The target is acetaldehyde dehydrogenase from Paracoccus.

Target sequence: MNRITATQAALDLLAEIEATHGPVMFHLSGGCCDGTAPMVYAQGDFRIGANDVQLGTVGTAPFWTGSLQAEAWADTDLAVDAVPGRGSGFSLDNAMDRHFVLRPPTCAA

Starting minibinder sequence: SRRLGFNFNNLTVLIRMVVEDGRPVLRIMIIPAEEEWVDSDGRVYDIGGDYELPIEDPDEDPTVDDVDFDRLDVPDEFREVMREHARRVMEEFR

The two are predicted to dock like this:
Amino acid sequence: MNRITATQAALDLLAEIEATHGPVMFHLSGGCCDGTAPMVYAQGDFRIGANDVQLGTVGTAPFWTGSLQAEAWADTDLAVDAVPGRGSGFSLDNAMDRHFVLRPPTCAA
Amino acid sequence: SRRLGFNFNNLTVLIRMVVEDGRPVLRIMIIPAEEEWVDSDGRVYDIGGDYELPIEDPDEDPTVDDVDFDRLDVPDEFREVMREHARRVMEEFR
Repeated sequence: MNRITATQAALDLLAEIEATHGPVMFHLSGGCCDGTAPMVYAQGDFRIGANDVQLGTVGTAPFWTGSLQAEAWADTDLAVDAVPGRGSGFSLDNAMDRHFVLRPPTCAA
Repeated sequence: SRRLGFNFNNLTVLIRMVVEDGRPVLRIMIIPAEEEWVDSDGRVYDIGGDYELPIEDPDEDPTVDDVDFDRLDVPDEFREVMREHARRVMEEFR
């Protein structure tokens, strides 16, 4: 089941990151109420385990989250967008002038 | 520098090795914002956050045994998981 889409802005940012870092992946952590942004890692830098679920693919990059997060958003179509600003220091978009966000934000309850 | 993320009990854990003030430091971030953990005895720990673990006796080739994981105020199970994943980060730090 592919439950994740992407805007053209997100696909453009992803291509720029891939040009520098090679193949990457997304992982969405458990939510804070300010809208959790997905983080981007080089493939291999995030260990996928039994509690991880792939929601789909953004361009060439698989998009993962934890099993509880996947269940929490089971009825919501999610899209990855890109907006101005730097990403988290652990995420590869930290070096960019834009960062990934989710639409709708995942902390809507 | 090398980094590793993983999911443990639906907590996202991010580990990387960095140099701060000329010294190697192991950084550990535990997400989400709801950061409490309850052990099997019902004790509550406040484990979410961003942790800095200094590497003791940092020669040219530090190992996980040079890190004081007792600085993490977390249950023993959690500390052991952190140690195992940190070992991989430090072995790949080249």

All structures and binding outcomes described here are computed predictions, not measurements.

## Design 1

T12Y with M29F gives a far poorer predicted binder than the starting sequence, which remains the parent, the best design so far. On the parent's second and third strands, Thr12 rests against target Ser29 and Phe46, and Met29 against target Phe90. The variant cannot be placed reliably, perhaps because the new rings disturb this packing.

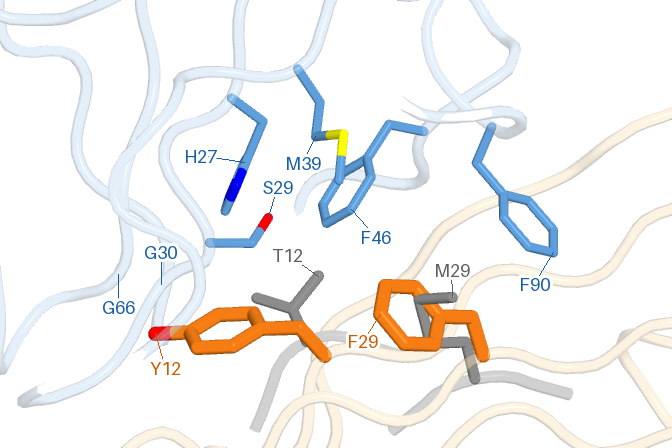
T12Y and M29F near target Ser29, Phe46 and Phe90, with old side chains gray, new ones orange and target residues blue. Each close-up shows one of several predicted models, with close polar atoms joined by dashes; only those that persist from model to model count as bonds in the text.

## Design 2

The first-strand edits L4F and F6Y are inferior by the score. Binder position 4 shifts from target Arg47 to Asp45, while Tyr6 settles against that arginine. Binder Arg3 loses its hydrogen bond to the target's Phe90 backbone, which may outweigh the new packing.

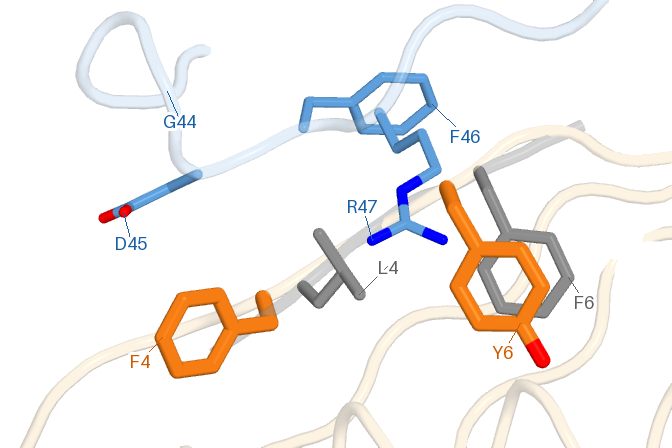
L4F and F6Y beside target Asp45 and Arg47.

## Design 3

Combining G5Y with the helix edit H85W makes a much poorer predicted binder. In the parent's first strand, Gly5 forms backbone hydrogen bonds with target Asp45 and Arg47, whereas binder His85 only grazes the latter. No dependable complex emerges; a ring at position 5 plausibly obstructs the backbone pairing.

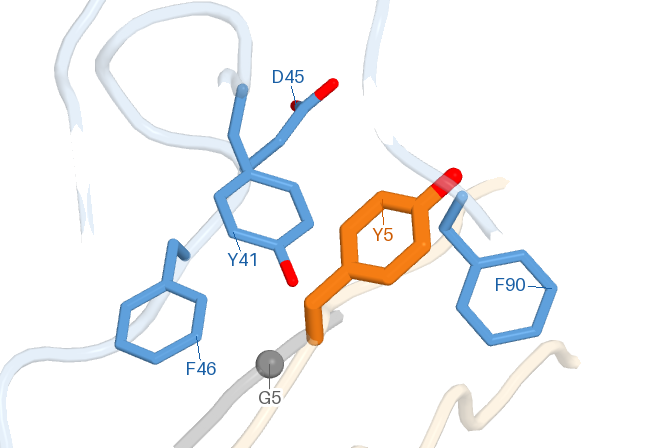
G5Y among target Tyr41, Asp45, Phe46 and Phe90.

## Design 4

With R3Y and R16S, the design is far inferior by the score. Binder Arg3 and Arg16, on the first two strands, originally donate hydrogen bonds to the target backbone at Phe90 and Gly89, respectively. Replacing both long donors may explain why the binder's placement becomes uncertain.

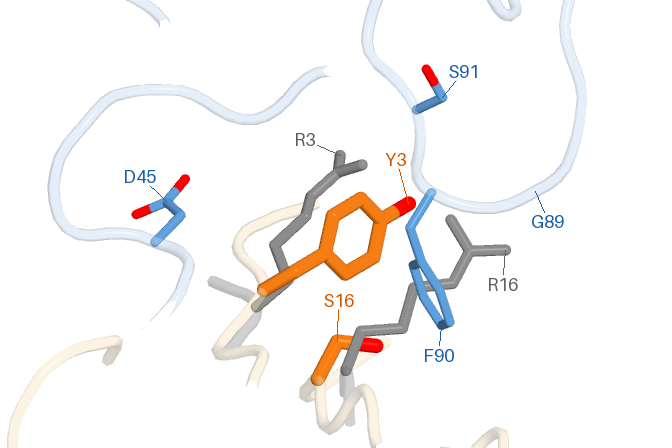
R3Y and R16S near target Asp45, Gly89 and Phe90.

## Design 5

N9D and E92R yield a better predicted binder. Binder loop position 9 only brushes target Asn51, before and after. In the helix, Glu92 has no stable target partner, but Arg92 forms a salt bridge with target Asp45. This charge pairing is the likelier cause, although neither edit is tested alone. Both pass into the new parent.

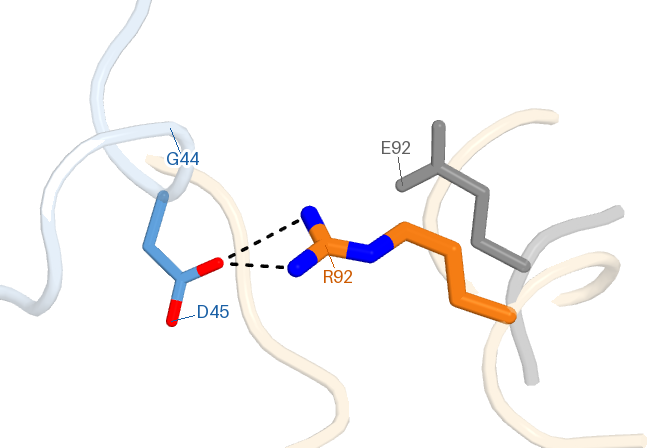
E92R beside target Gly44 and Asp45.

## Design 6

M29R, together with the reversion R92E, is inferior to the new parent by the score. Binder Arg29 keeps methionine's contact with target Phe90 and adds a hydrogen bond to target Ser88. The helix loses its salt bridge to target Asp45, and a replacement from binder Arg2 apparently does not compensate.

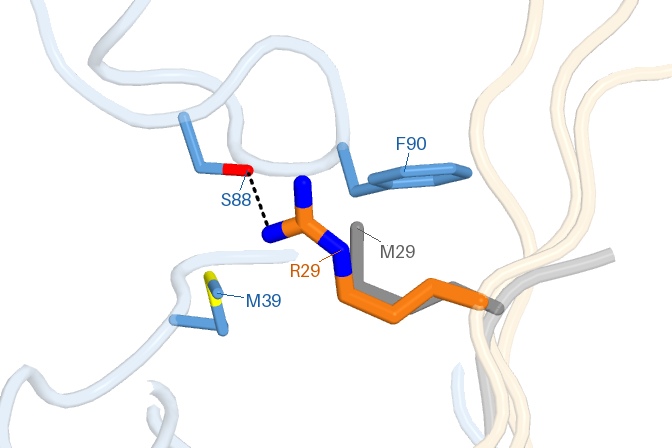
M29R near target Met39, Ser88 and Phe90.

## Design 7

A poorer predicted binder results from T12W and L14F on the second strand. Binder Trp12 reaches further than threonine, forming hydrogen bonds with target His27 and Asp52, while Phe14 retains leucine's hydrophobic partners, target Met39, Tyr41, Phe46 and Phe90. However, binder Asn7 loses its hydrogen bond to target Asp52, and Arg3 its bond to target Phe90. The larger rings seem to gain contacts at their neighbours' expense.

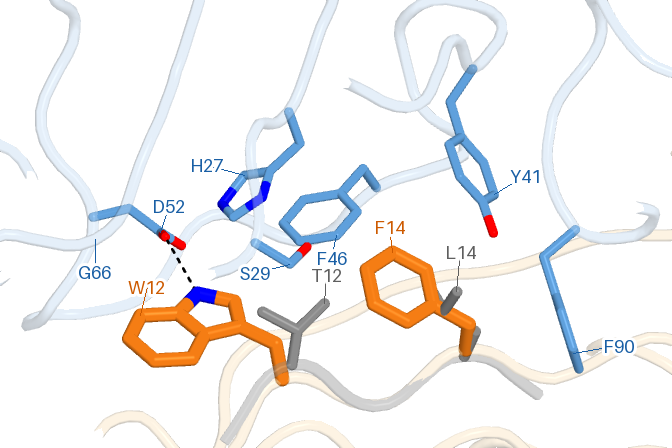
T12W and L14F among target His27, Tyr41, Phe46, Asp52 and Phe90.

## Design 8

N7W plus I15Y proves greatly inferior by the score. The parent's Asn7 hydrogen-bonds to target Asp52 and the Asn51 backbone, while its Ile15 scarcely reaches target Phe90. The variant has no convincing placement, possibly because tryptophan is too bulky for asparagine's polar site.

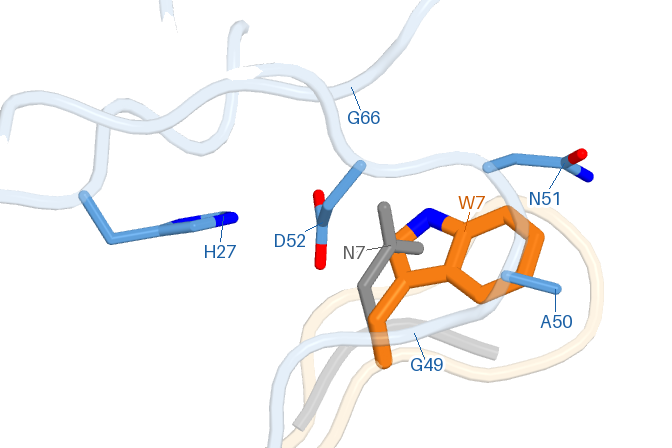
N7W near target His27, Asn51 and Asp52.

## Design 9

G5M and N10I produce a far poorer predicted binder. They replace the backbone-paired glycine and a loop asparagine lying against target Leu68, and the modelled complex becomes unreliable. Together with design 3, this suggests that position 5 has little room for a side chain, though a second edit clouds each case.

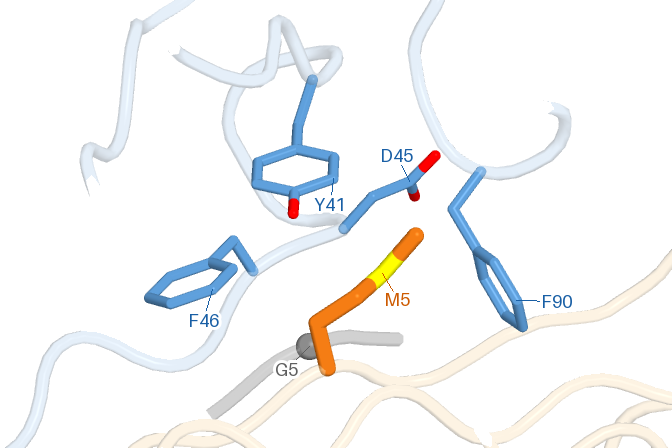
G5M among target Tyr41, Asp45, Phe46 and Phe90.

## Design 10

By the score, M29R with V89L is inferior. Binder Arg29 lies against target Phe90 as methionine does, and helix position 89 has no lasting target contact in either form. Binder Arg3 again loses its bond to the target backbone. Since Arg92 is retained here, the charge at position 29 may itself be unfavorable beside a hydrophobic patch.

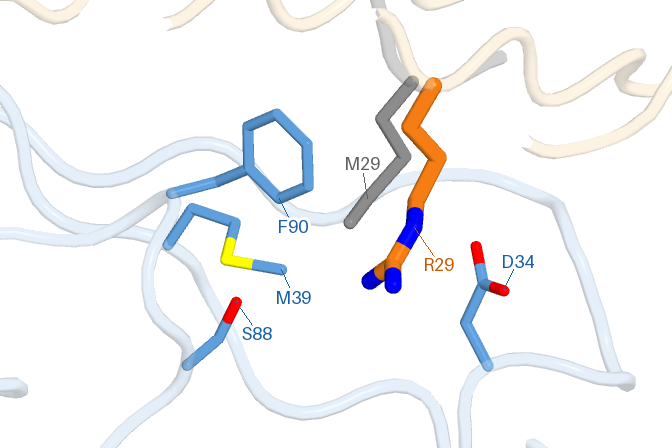
M29R near target Asp34, Met39, Ser88 and Phe90.

## Design 11

Pairing L4R with F6Y gives a much poorer predicted binder. The parent's Leu4 leans on target Asp45 and Arg47, and its Phe6 lightly touches target Phe46 and Arg47. Repulsion between binder Arg4 and target Arg47 is conceivable, but there is no trustworthy complex in which to check it.

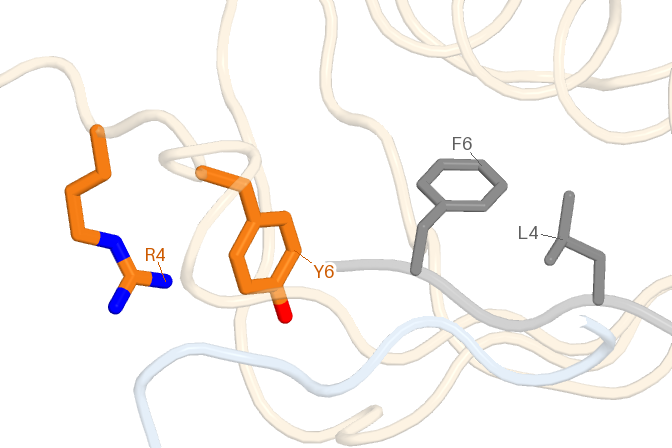
L4R and F6Y, with the parent overlaid on the new pose and no target residue near enough to draw.

## Design 12

R3K and H85D leave the design far inferior by the score. Binder Lys3 bonds to the target backbone at Gly89 and Ser91 instead of Phe90, and Asp85 turns histidine's hydrogen bond with target Arg47 into a salt bridge. Binder Asn7 loses its bond to target Asn51, but these contacts hardly explain so large a decline.

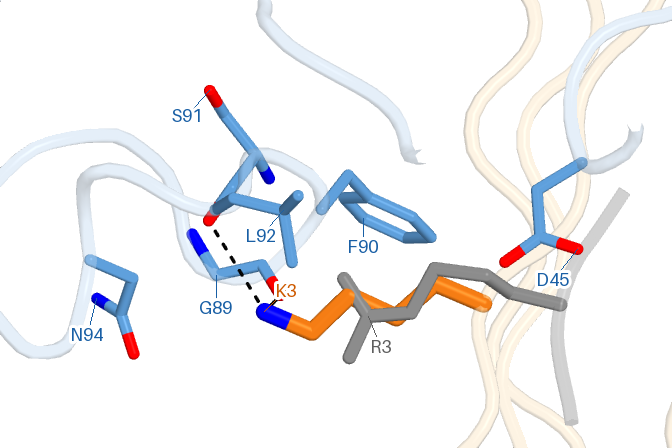
R3K near target Asp45, Gly89, Phe90 and Ser91.

## Design 13

The second-strand edits T12R and I15E make a far poorer predicted binder. Binder Arg12 trades threonine's contact with target Ser29 for packing against His27 and a salt bridge with Asp52. Binder Glu15 pairs its backbone with target Asp45. These bonds belong to a different binding arrangement, suggesting that the new charges suit the original one badly.

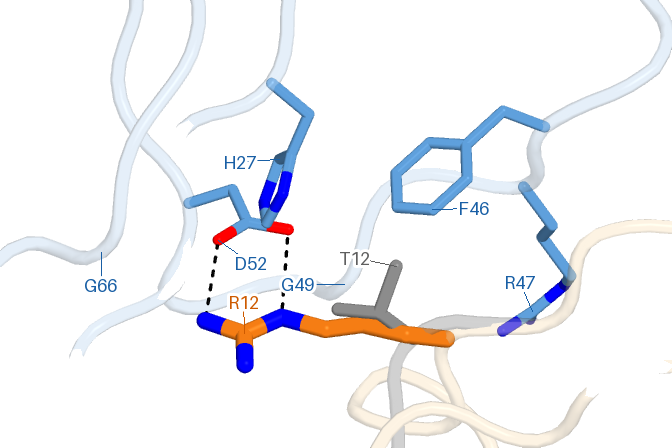
T12R near target His27, Phe46 and Asp52, with the parent overlaid on the new pose.

## Design 14

N7S with R16W is superior by the score. The smaller binder Ser7 keeps the hydrogen bond to target Asp52 and loses that to Asn51, while packing against target Phe46 and pairing its backbone with target Arg47. Binder Trp16 gives up arginine's bond to target Gly89 but offers target Phe90 an aromatic partner. Binder Asn10 also gains contacts with target Gly66 and Ser67. Closer strand pairing and ring packing may both contribute, and both edits join the parent.

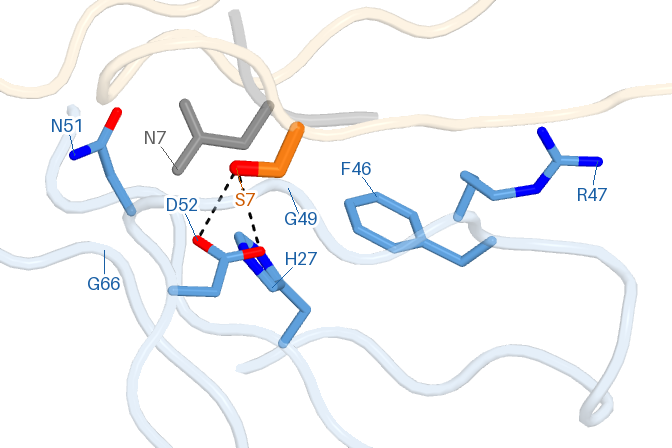
N7S beside target Phe46, Arg47 and Asp52.

## Design 15

The reversion W16R, combined with R71E, gives a much poorer predicted binder. Binder Arg16 regains its bond to target Gly89, but Asn10 loses its hold on target Gly66 and Ser67. Binder loop position 71 makes no persistent target contact either way. This points to the value of Trp16, although the charge reversal could act indirectly.

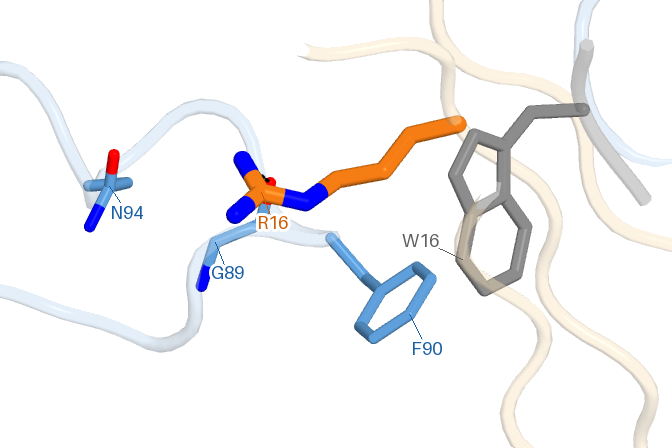
W16R near target Gly89, Phe90 and Asn94.

## Design 16

With L4F and H85P, the design is about level with the parent by the score. Binder Phe4 extends leucine's contact with target Asp45 to Phe46 and Arg47, while Pro85 largely gives up histidine's packing against that arginine. Gain and loss may cancel, and neither edit is kept.

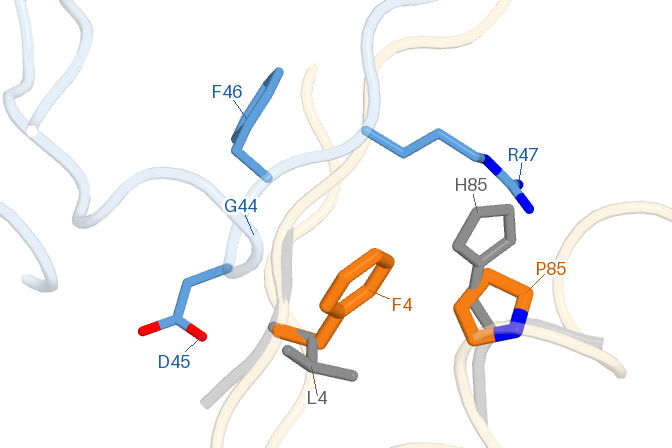
L4F and H85P near target Asp45, Phe46 and Arg47.

## Design 17

S7L and P32N are far inferior by the score, and the binder finds no reliable placement. The parent's third-strand Pro32 merely skims target Gly30 and Gly31, so suspicion falls on position 7, where leucine adds bulk and cannot reproduce serine's hydrogen bond to target Asp52.

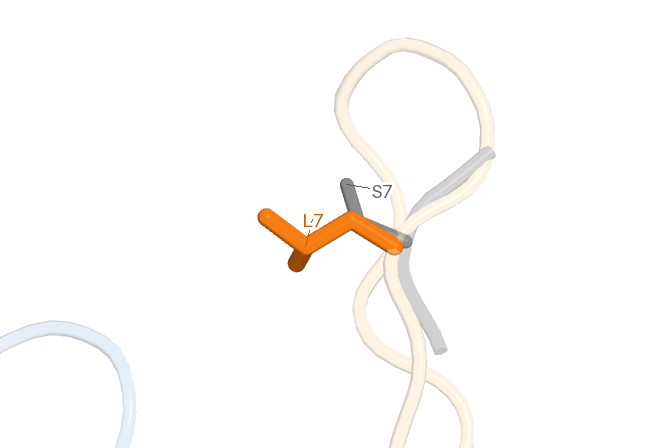
S7L, with the parent overlaid on the new pose and no target residue within drawing range.

## What the target favors

The best is design 14, which carries N7S, N9D, R16W and E92R. It is a far better predicted binder than the starting sequence, and its interface is modelled with confidence.

Final sequence: SRRLGFSFDNLTVLIWMVVEDGRPVLRIMIIPAEEEWVDSDGRVYDIGGDYELPIEDPDEDPTVDDVDFDRLDVPDEFREVMREHARRVMERFR

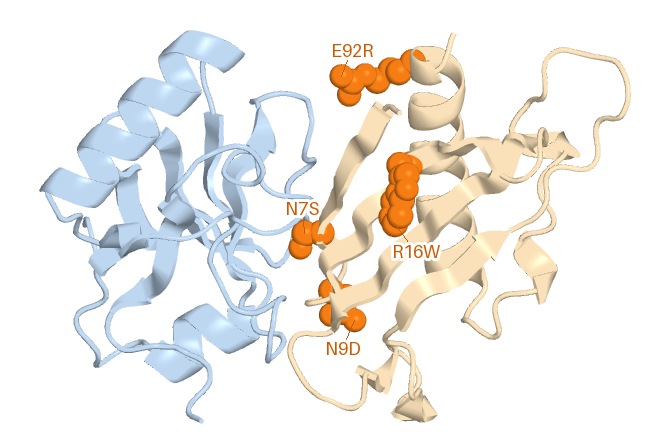
The final complex, with the target pale blue, the binder pale orange and side chains changed from the start as orange spheres.

The predictions favor a first strand whose backbone pairs with target Asp45 and Arg47, with glycine at binder position 5 and a small polar residue at 7 to reach target Asp52. Around target Phe90, they favor binder Arg3, Leu14 and an aromatic Trp16. Compact binder Thr12 fits against target Ser29 and Phe46, while binder Asn10 hydrogen-bonds to target Ser67 and Leu68. From the binder's helix, positive Arg92 complements target Asp45.

The predictions disfavor bulky residues at binder positions 5, 7 and 12, and arginine at 4 or 29, although paired edits leave each individual preference an inference. New hydrogen bonds and salt bridges do not ensure a better predicted binder, particularly when existing ones are displaced.